Client: The target is a UTRA domain-containing protein from Micrococcales: MVRRENWYFADDEPMQQGVTYIPSEVAEGTPLADSADMGKGSLYARFADRGYVIASIREEVSARMPGPDEARRLHIPDGIPVLEVLHTGIDTAGRPFEVTRFVMRADYNAVQYTMPINEEGAK

The starting nanobody is: QVQLVESGGGLVQAGGSLRLSCAASGFTISGSYIWWYRQAPGKEREWVAAISGADDATWYADSVKGRFTISRDNAKNTVYLQMNSLKPEDTAVYYCNVLGLLEDGGIENYWGQGTQVTVSA

Computed backbone of the complex, before any changes:
Amino acid sequence: MVRRENWYFADDEPMQQGVTYIPSEVAEGTPLADSADMGKGSLYARFADRGYVIASIREEVSARMPGPDEARRLHIPDGIPVLEVLHTGIDTAGRPFEVTRFVMRADYNAVQYTMPINEEGAK
Amino acid sequence: QVQLVESGGGLVQAGGSLRLSCAASGFTISGSYIWWYRQAPGKEREWVAAISGADDATWYADSVKGRFTISRDNAKNTVYLQMNSLKPEDTAVYYCNVLGLLEDGGIENYWGQGTQVTVSA
């Protein structure tokens, strides 16, 4: 597994921390260690270039109070919770192989979904 | 001290069953993704099964689907792999892999040392 850590800021305030783990064979020979600006779409394109195609994304969303280290590192005021998203890329063979944990200040962030409804199966 | 210890391997005849255990100490498996992998002699490590953290959703490699079942007991801090209808092709060292959710918001990757499964014809 290869580990990547990203920080996200707004106006010099940290907003979220992301930590990604991917299998070493997927990461070898790629610029994953050399690029701090590889977003999820760019990361998935690098996976696809090596024959690892994402078929679906699973996200597990929860809210909790931050631990002391999280509050200090994310500058979270007392009484403000975090949103936690455990993001998983699942390949065409059905393997969950890319996992990213996002921890974000709830007062700066929201999670949004748009889910199209098929007219044939509209219920 | 963090440890994962696999157990329950052994020699079994084709068509038989084994239950592997992966006991965690030094961290809690609740909420963690957990995988089983296996490695046969002279082959690369291959994924076998996975279980999610939040709702215990499960996934299986095609080669084991319908025969193997992954499960978790958070009270015992242990993950299981029930292996039924075993075939000689299932002979391998089996490993558990856990992504531990750290209190600082990070993730740490833990591997066990493996347990040998041998399926005789």

Consultant: Every structure and binding effect discussed here is a computational prediction, not a measurement.

Client: Numbering each chain sequentially, what does the binder mutation p.Leu101Asp do?

Consultant: It is predicted to destabilize the complex severely. Leu101, in CDR3, rests against target Arg101. Aspartate might seem a natural partner for arginine, but this candidate has no reliable bound model. The position probably needs a nonpolar side chain lying along the arginine's carbon stem.

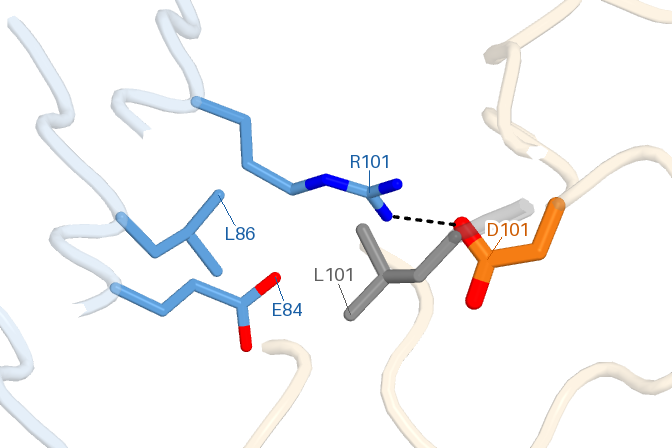
The binder's p.Leu101Asp is shown with the old side chain gray, the new one orange, and target Glu84, Leu86 and Arg101 blue. Only one of the repeated predictions is pictured each time, with dashes for its possible hydrogen bonds; the text counts only contacts that most of the models share.

Client: What about p.Gly53Ala/p.Asp55Glu/p.Leu101Trp?

Consultant: The combination is expected to hurt. In the incumbent, still the starting design, CDR2's Gly53 grazes target Glu60 and Asp55 forms a salt bridge with target Arg58. All three replacements add bulk and might crowd the interface, but their placement is uncertain and none can be blamed individually.

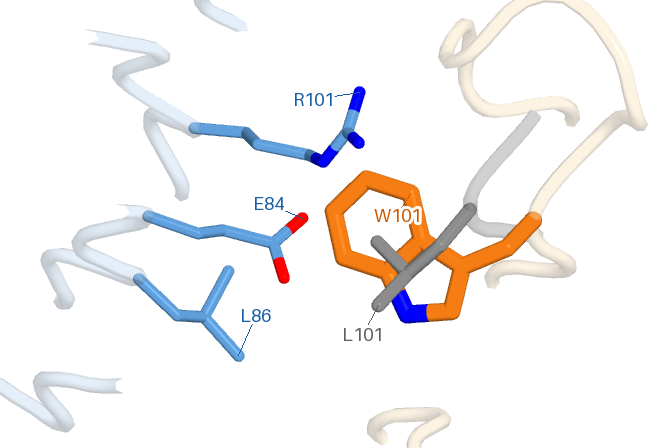
The mutation p.Leu101Trp appears with target Glu84, Leu86 and Arg101.

Client: And p.Ala50Leu?

Consultant: The modelled interface deteriorates sharply. Ala50, in CDR2, sets its methyl group against target Pro96. With leucine, the binder cannot be placed confidently, which suggests that this spot suits a small side chain.

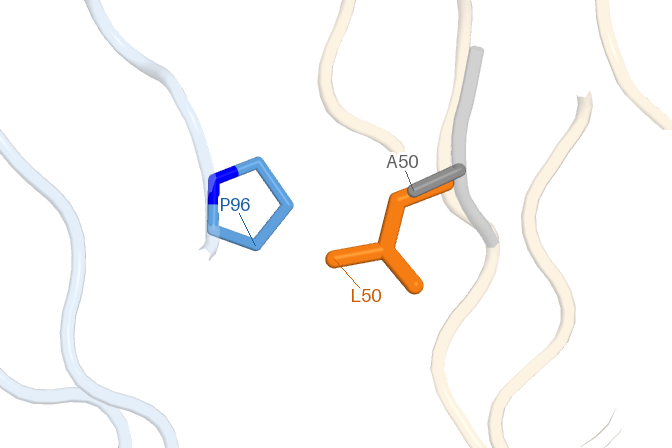
Here p.Ala50Leu is drawn with target Pro96.

Client: How does p.Tyr33Arg/p.Leu102Val/p.Gly106Gln fare?

Consultant: It is expected to hurt badly. Tyr33, in CDR1, hydrogen-bonds to target Arg58, Glu60 and Thr88 and lies against Leu86, Thr88 and Pro96. The binder's Leu102 and Gly106, in CDR3, make backbone hydrogen bonds with target Arg101. No dependable arrangement emerges afterward. Charge on a partly nonpolar patch or a distorted CDR3 could be responsible.

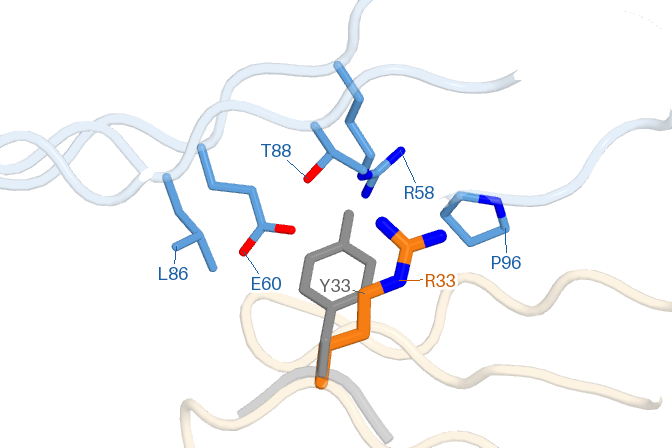
The mutation p.Tyr33Arg is overlaid on the incumbent's pose, with target Arg58, Glu60, Leu86, Thr88 and Pro96.

Client: What happens with p.Tyr33Asn/p.Glu108Gln?

Consultant: The pair is predicted to destabilize the complex greatly. Glu108, in CDR3, has no lasting target contact, so suspicion falls on polar asparagine replacing the ring beside target Leu86 and Pro96. That remains an inference, since the mutations come together and the new contacts are unresolved.

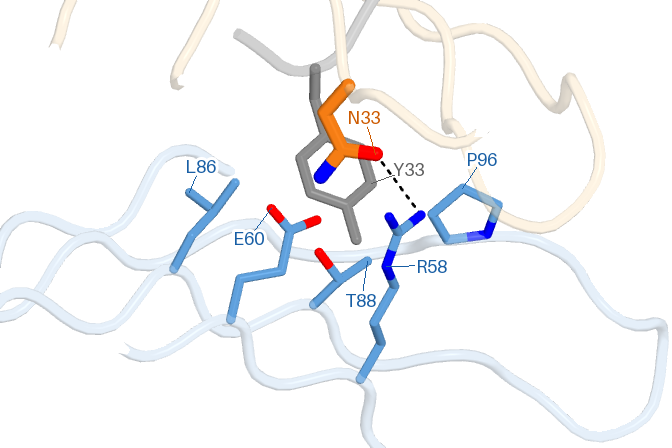
Target Arg58, Glu60, Leu86, Thr88 and Pro96 are shown around p.Tyr33Asn.

Client: What does p.Ala50Arg do?

Consultant: It is expected to hurt, though less than leucine there. A long, charged side chain replaces the methyl touching target Pro96, leaving no trustworthy pose. Both results fit a cramped site, from which flexible arginine may bend away more easily.

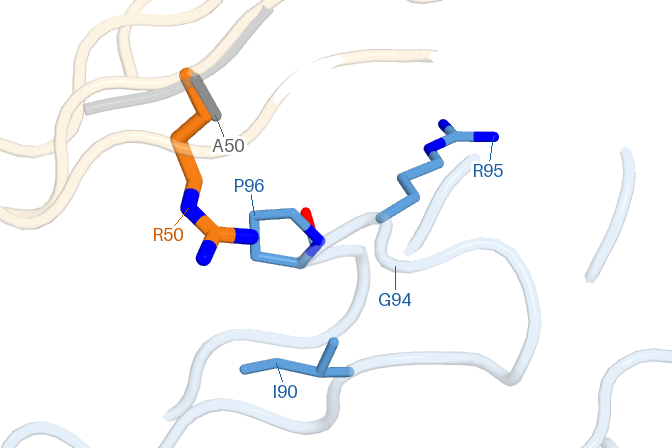
Laid onto the incumbent's pose, p.Ala50Arg appears with target Ile90, Gly94, Arg95 and Pro96.

Client: And the candidate p.Ala57Trp/p.Leu102Asp/p.Asp104Asn?

Consultant: The modelled interface deteriorates markedly. In the incumbent, CDR2's Ala57 only brushes target Arg58, while CDR3's Leu102 has its backbone bond with target Arg101 and Asp104 forms a salt bridge with target Arg73. Neutral asparagine cannot keep that charge pairing, but without a credible bound structure, the other two mutations are just as suspect.

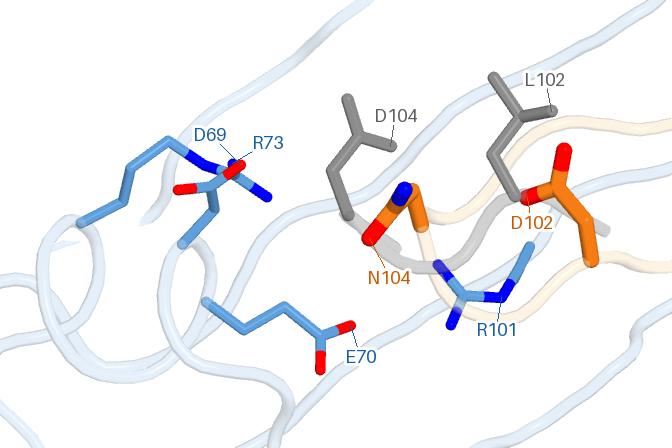
The mutations p.Leu102Asp/p.Asp104Asn are drawn with target Asp69, Glu70, Arg73 and Arg101.

Client: What about p.Glu108Asp?

Consultant: The modelled interface is essentially unchanged, and the incumbent stays. Neither acid holds a steady contact with the target, so shortening the side chain while keeping its charge plausibly matters little.

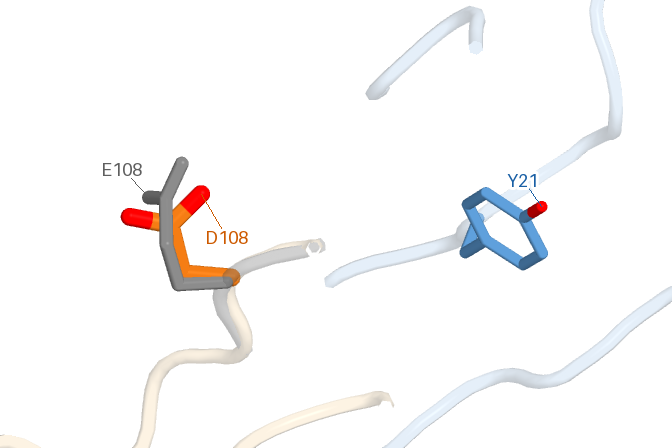
Here p.Glu108Asp appears with target Tyr21.

Client: How does p.Ala54Arg compare?

Consultant: It is predicted to stabilize the complex, and this candidate becomes the incumbent. The CDR2 residue keeps its backbone hydrogen bond with target Glu60, although its packing there disappears, as does binder Tyr33's hydrogen bond to that glutamate. These contacts do not explain the gain. A positive charge near Glu60 may be favorable, but this model shows no salt bridge between them.

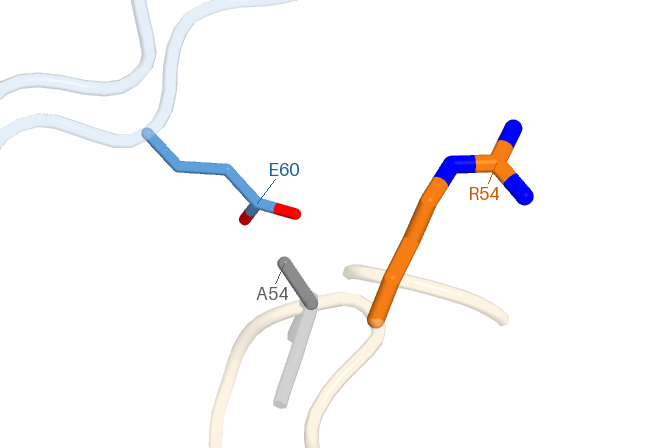
The mutation p.Ala54Arg is shown with target Glu60.

Client: With Arg54 carried forward, what does p.Asn97Arg/p.Leu101Val do?

Consultant: It is expected to hurt a great deal. Asn97, at the base of CDR3, has no persistent target contact, while Leu101 leans on target Arg101. The candidate's binding geometry is unclear. Valine may be too short to preserve that packing, or the new arginine may disturb the loop's base.

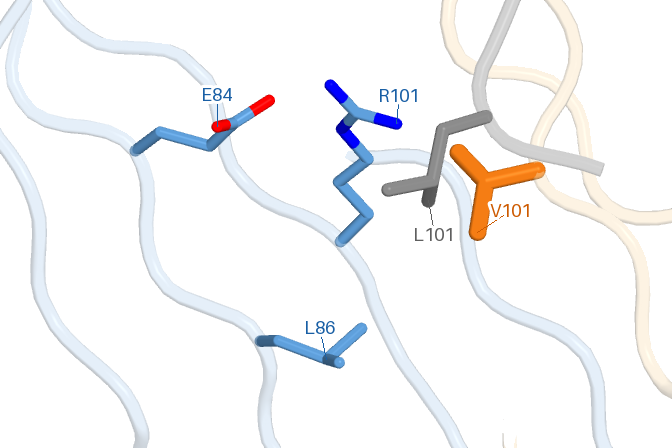
Target Glu84, Leu86 and Arg101 accompany p.Leu101Val.

Client: And p.Trp35Ile/p.Leu99Ile/p.Asp104Gly?

Consultant: These are predicted to destabilize the complex strongly. Trp35, in CDR1, covers target Pro96 and Val99 and hydrogen-bonds to the proline's backbone. In CDR3, Leu99 meets target Tyr21 and Val99, while Asp104 now only skims the target around Arg73. No convincing pose remains. Isoleucine lacks tryptophan's broad ring and side-chain hydrogen-bond donor, which is one possible cause among three mutations.

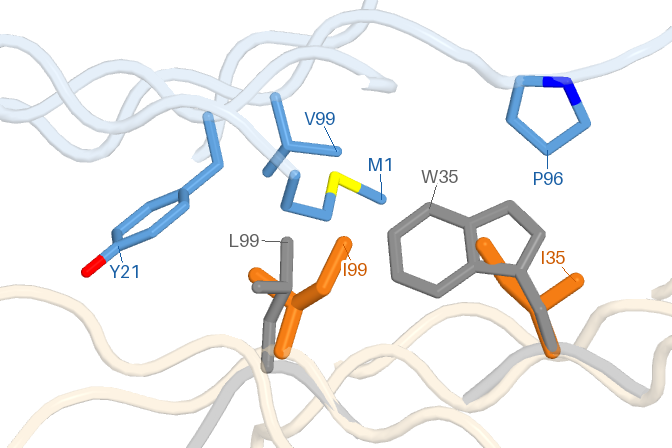
The mutations p.Trp35Ile/p.Leu99Ile are superimposed on the incumbent's pose, with target Met1, Tyr21, Pro96 and Val99.

Client: What is the effect of p.Gly105Thr?

Consultant: The modelled interface deteriorates. Gly105, in CDR3, makes a backbone hydrogen bond with target Glu70, whereas threonine finds no steady partner. The binder also loses backbone bonds from Arg54 to target Glu60 and from Ile107 to target Arg3, plus Tyr33's packing against target Pro96. Its Asp104 ends up near the similarly charged target Asp69. Glycine may allow a loop shape that branched threonine resists.

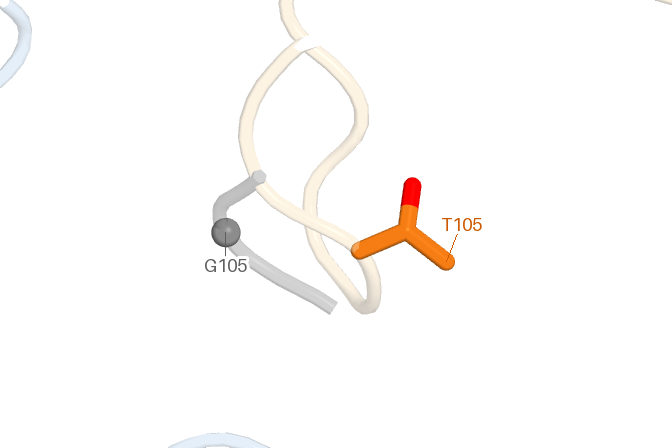
The mutation p.Gly105Thr is shown with the old binder laid onto the new pose and no target residue near enough to draw.

Client: How about p.Gly100Ser/p.Ile107Met?

Consultant: This CDR3 pair is expected to help, and both mutations join the incumbent. Met107 retains isoleucine's contacts with target Val19, Tyr21 and Arg101 and adds Val99 and Thr100. A backbone hydrogen bond with target Tyr21 replaces the one with Arg3, and binder Leu99 now reaches target Met1. Flexible methionine may fit these strands more closely. Binder position 100 has no steady contact before or after, but serine could still contribute by shaping the loop.

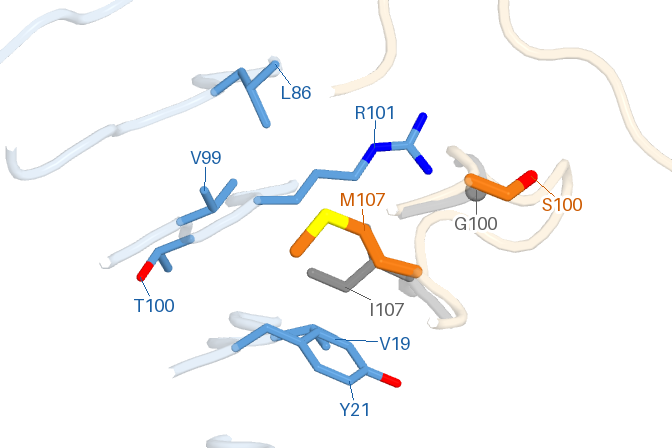
The mutations p.Gly100Ser/p.Ile107Met appear with target Val19, Tyr21, Leu86, Val99, Thr100 and Arg101.

Client: What does p.Trp35Phe/p.Asp104Lys do?

Consultant: It is predicted to destabilize the complex. Phe35 touches target Met1 and Pro96 but lacks tryptophan's contact with Val99 and its hydrogen bond to the Pro96 backbone. Lys104 lies against target Asp69, giving up aspartate's backbone bond with target Arg73. Binder Leu99 also parts from target Met1, and binder Gly105 loses its bond with target Glu70. The missing hydrogen bonds plausibly matter, though neither mutation is isolated.

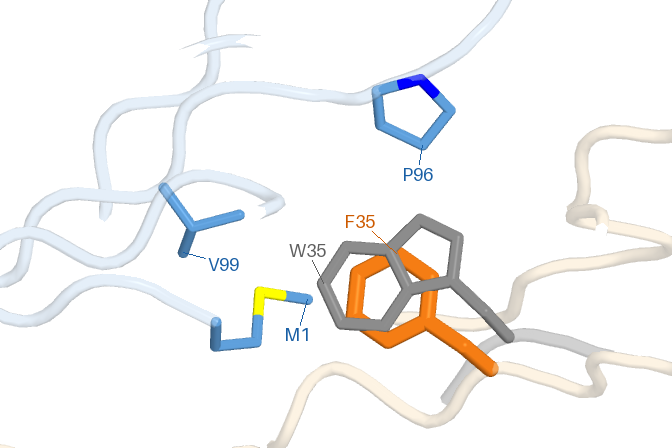
Here p.Trp35Phe is drawn with target Met1, Pro96 and Val99.

Client: And p.Tyr33Pro/p.Ser52Ile/p.Glu103Asp?

Consultant: The modelled interface improves, and all three are kept. Pro33 preserves packing against target Leu86 and Val99 but gives up tyrosine's contacts with Thr88 and Pro96. In CDR2, Ser52 scarcely reaches target Arg58 and Leu86, whereas Ile52 sits against target Pro96, perhaps compensating for the lost aromatic ring. Either acid at CDR3 position 103 merely grazes target Glu70. Binder Arg54 gains packing against target Glu60, although binder Asp55 brings a like charge close to that glutamate. The credit belongs to the combination.

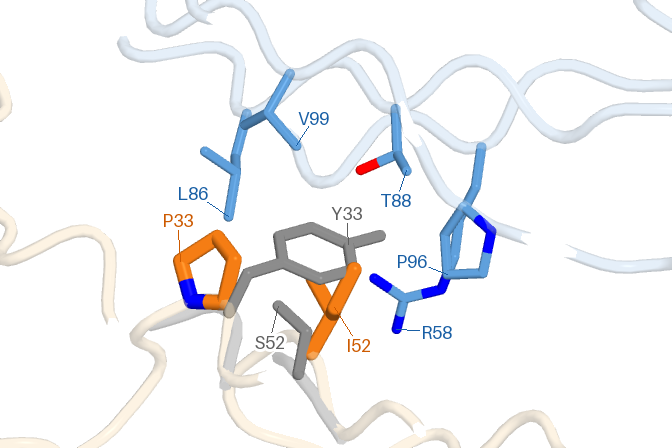
The mutations p.Tyr33Pro/p.Ser52Ile are shown with target Arg58, Leu86, Thr88, Pro96 and Val99.

Client: Which design is best overall?

Consultant: The one carrying p.Tyr33Pro/p.Ser52Ile/p.Ala54Arg/p.Gly100Ser/p.Glu103Asp/p.Ile107Met. It is predicted to be far better than the start, with moderate confidence in its modelled interface.

Its sequence is: QVQLVESGGGLVQAGGSLRLSCAASGFTISGSPIWWYRQAPGKEREWVAAIIGRDDATWYADSVKGRFTISRDNAKNTVYLQMNSLKPEDTAVYYCNVLSLLDDGGMENYWGQGTQVTVSA

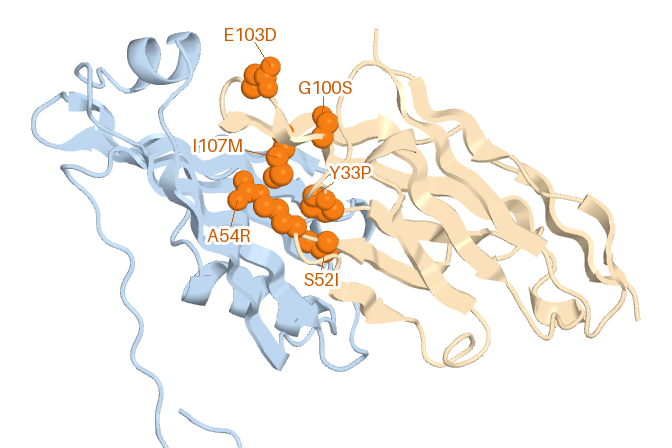
The whole final complex shows the target in pale blue, the binder in pale orange and the side chains that differ from the start as orange spheres.

Client: So what does this target want from a binder?

Consultant: The predictions favor nonpolar coverage of target Leu86, Pro96 and Val99. The binder supplies it through Pro33 together with Ile52, a small Ala50, and Trp35, which also donates a hydrogen bond. Its Trp47 and Trp59 flank that patch and its Tyr37 hydrogen-bonds to target Arg95, though these three are untested by mutation.

In CDR3, the predictions favor hydrophobic Leu99, Leu101 and Met107 across target Val19, Tyr21, Val99 and Arg101, with the binder's Gly105 and Gly106 making backbone bonds. Complementary charges complete the final model, where binder Arg54, Asp55 and Asp104 form salt bridges with target Glu60, Arg58 and Arg73, respectively.

On the binder, the predictions argue against bulk at 50, aspartate at 101 and threonine at 105. Less certainly, because those mutations come in combinations, they also disfavor strongly polar replacements at 33 and giving up Trp35 or Asp104.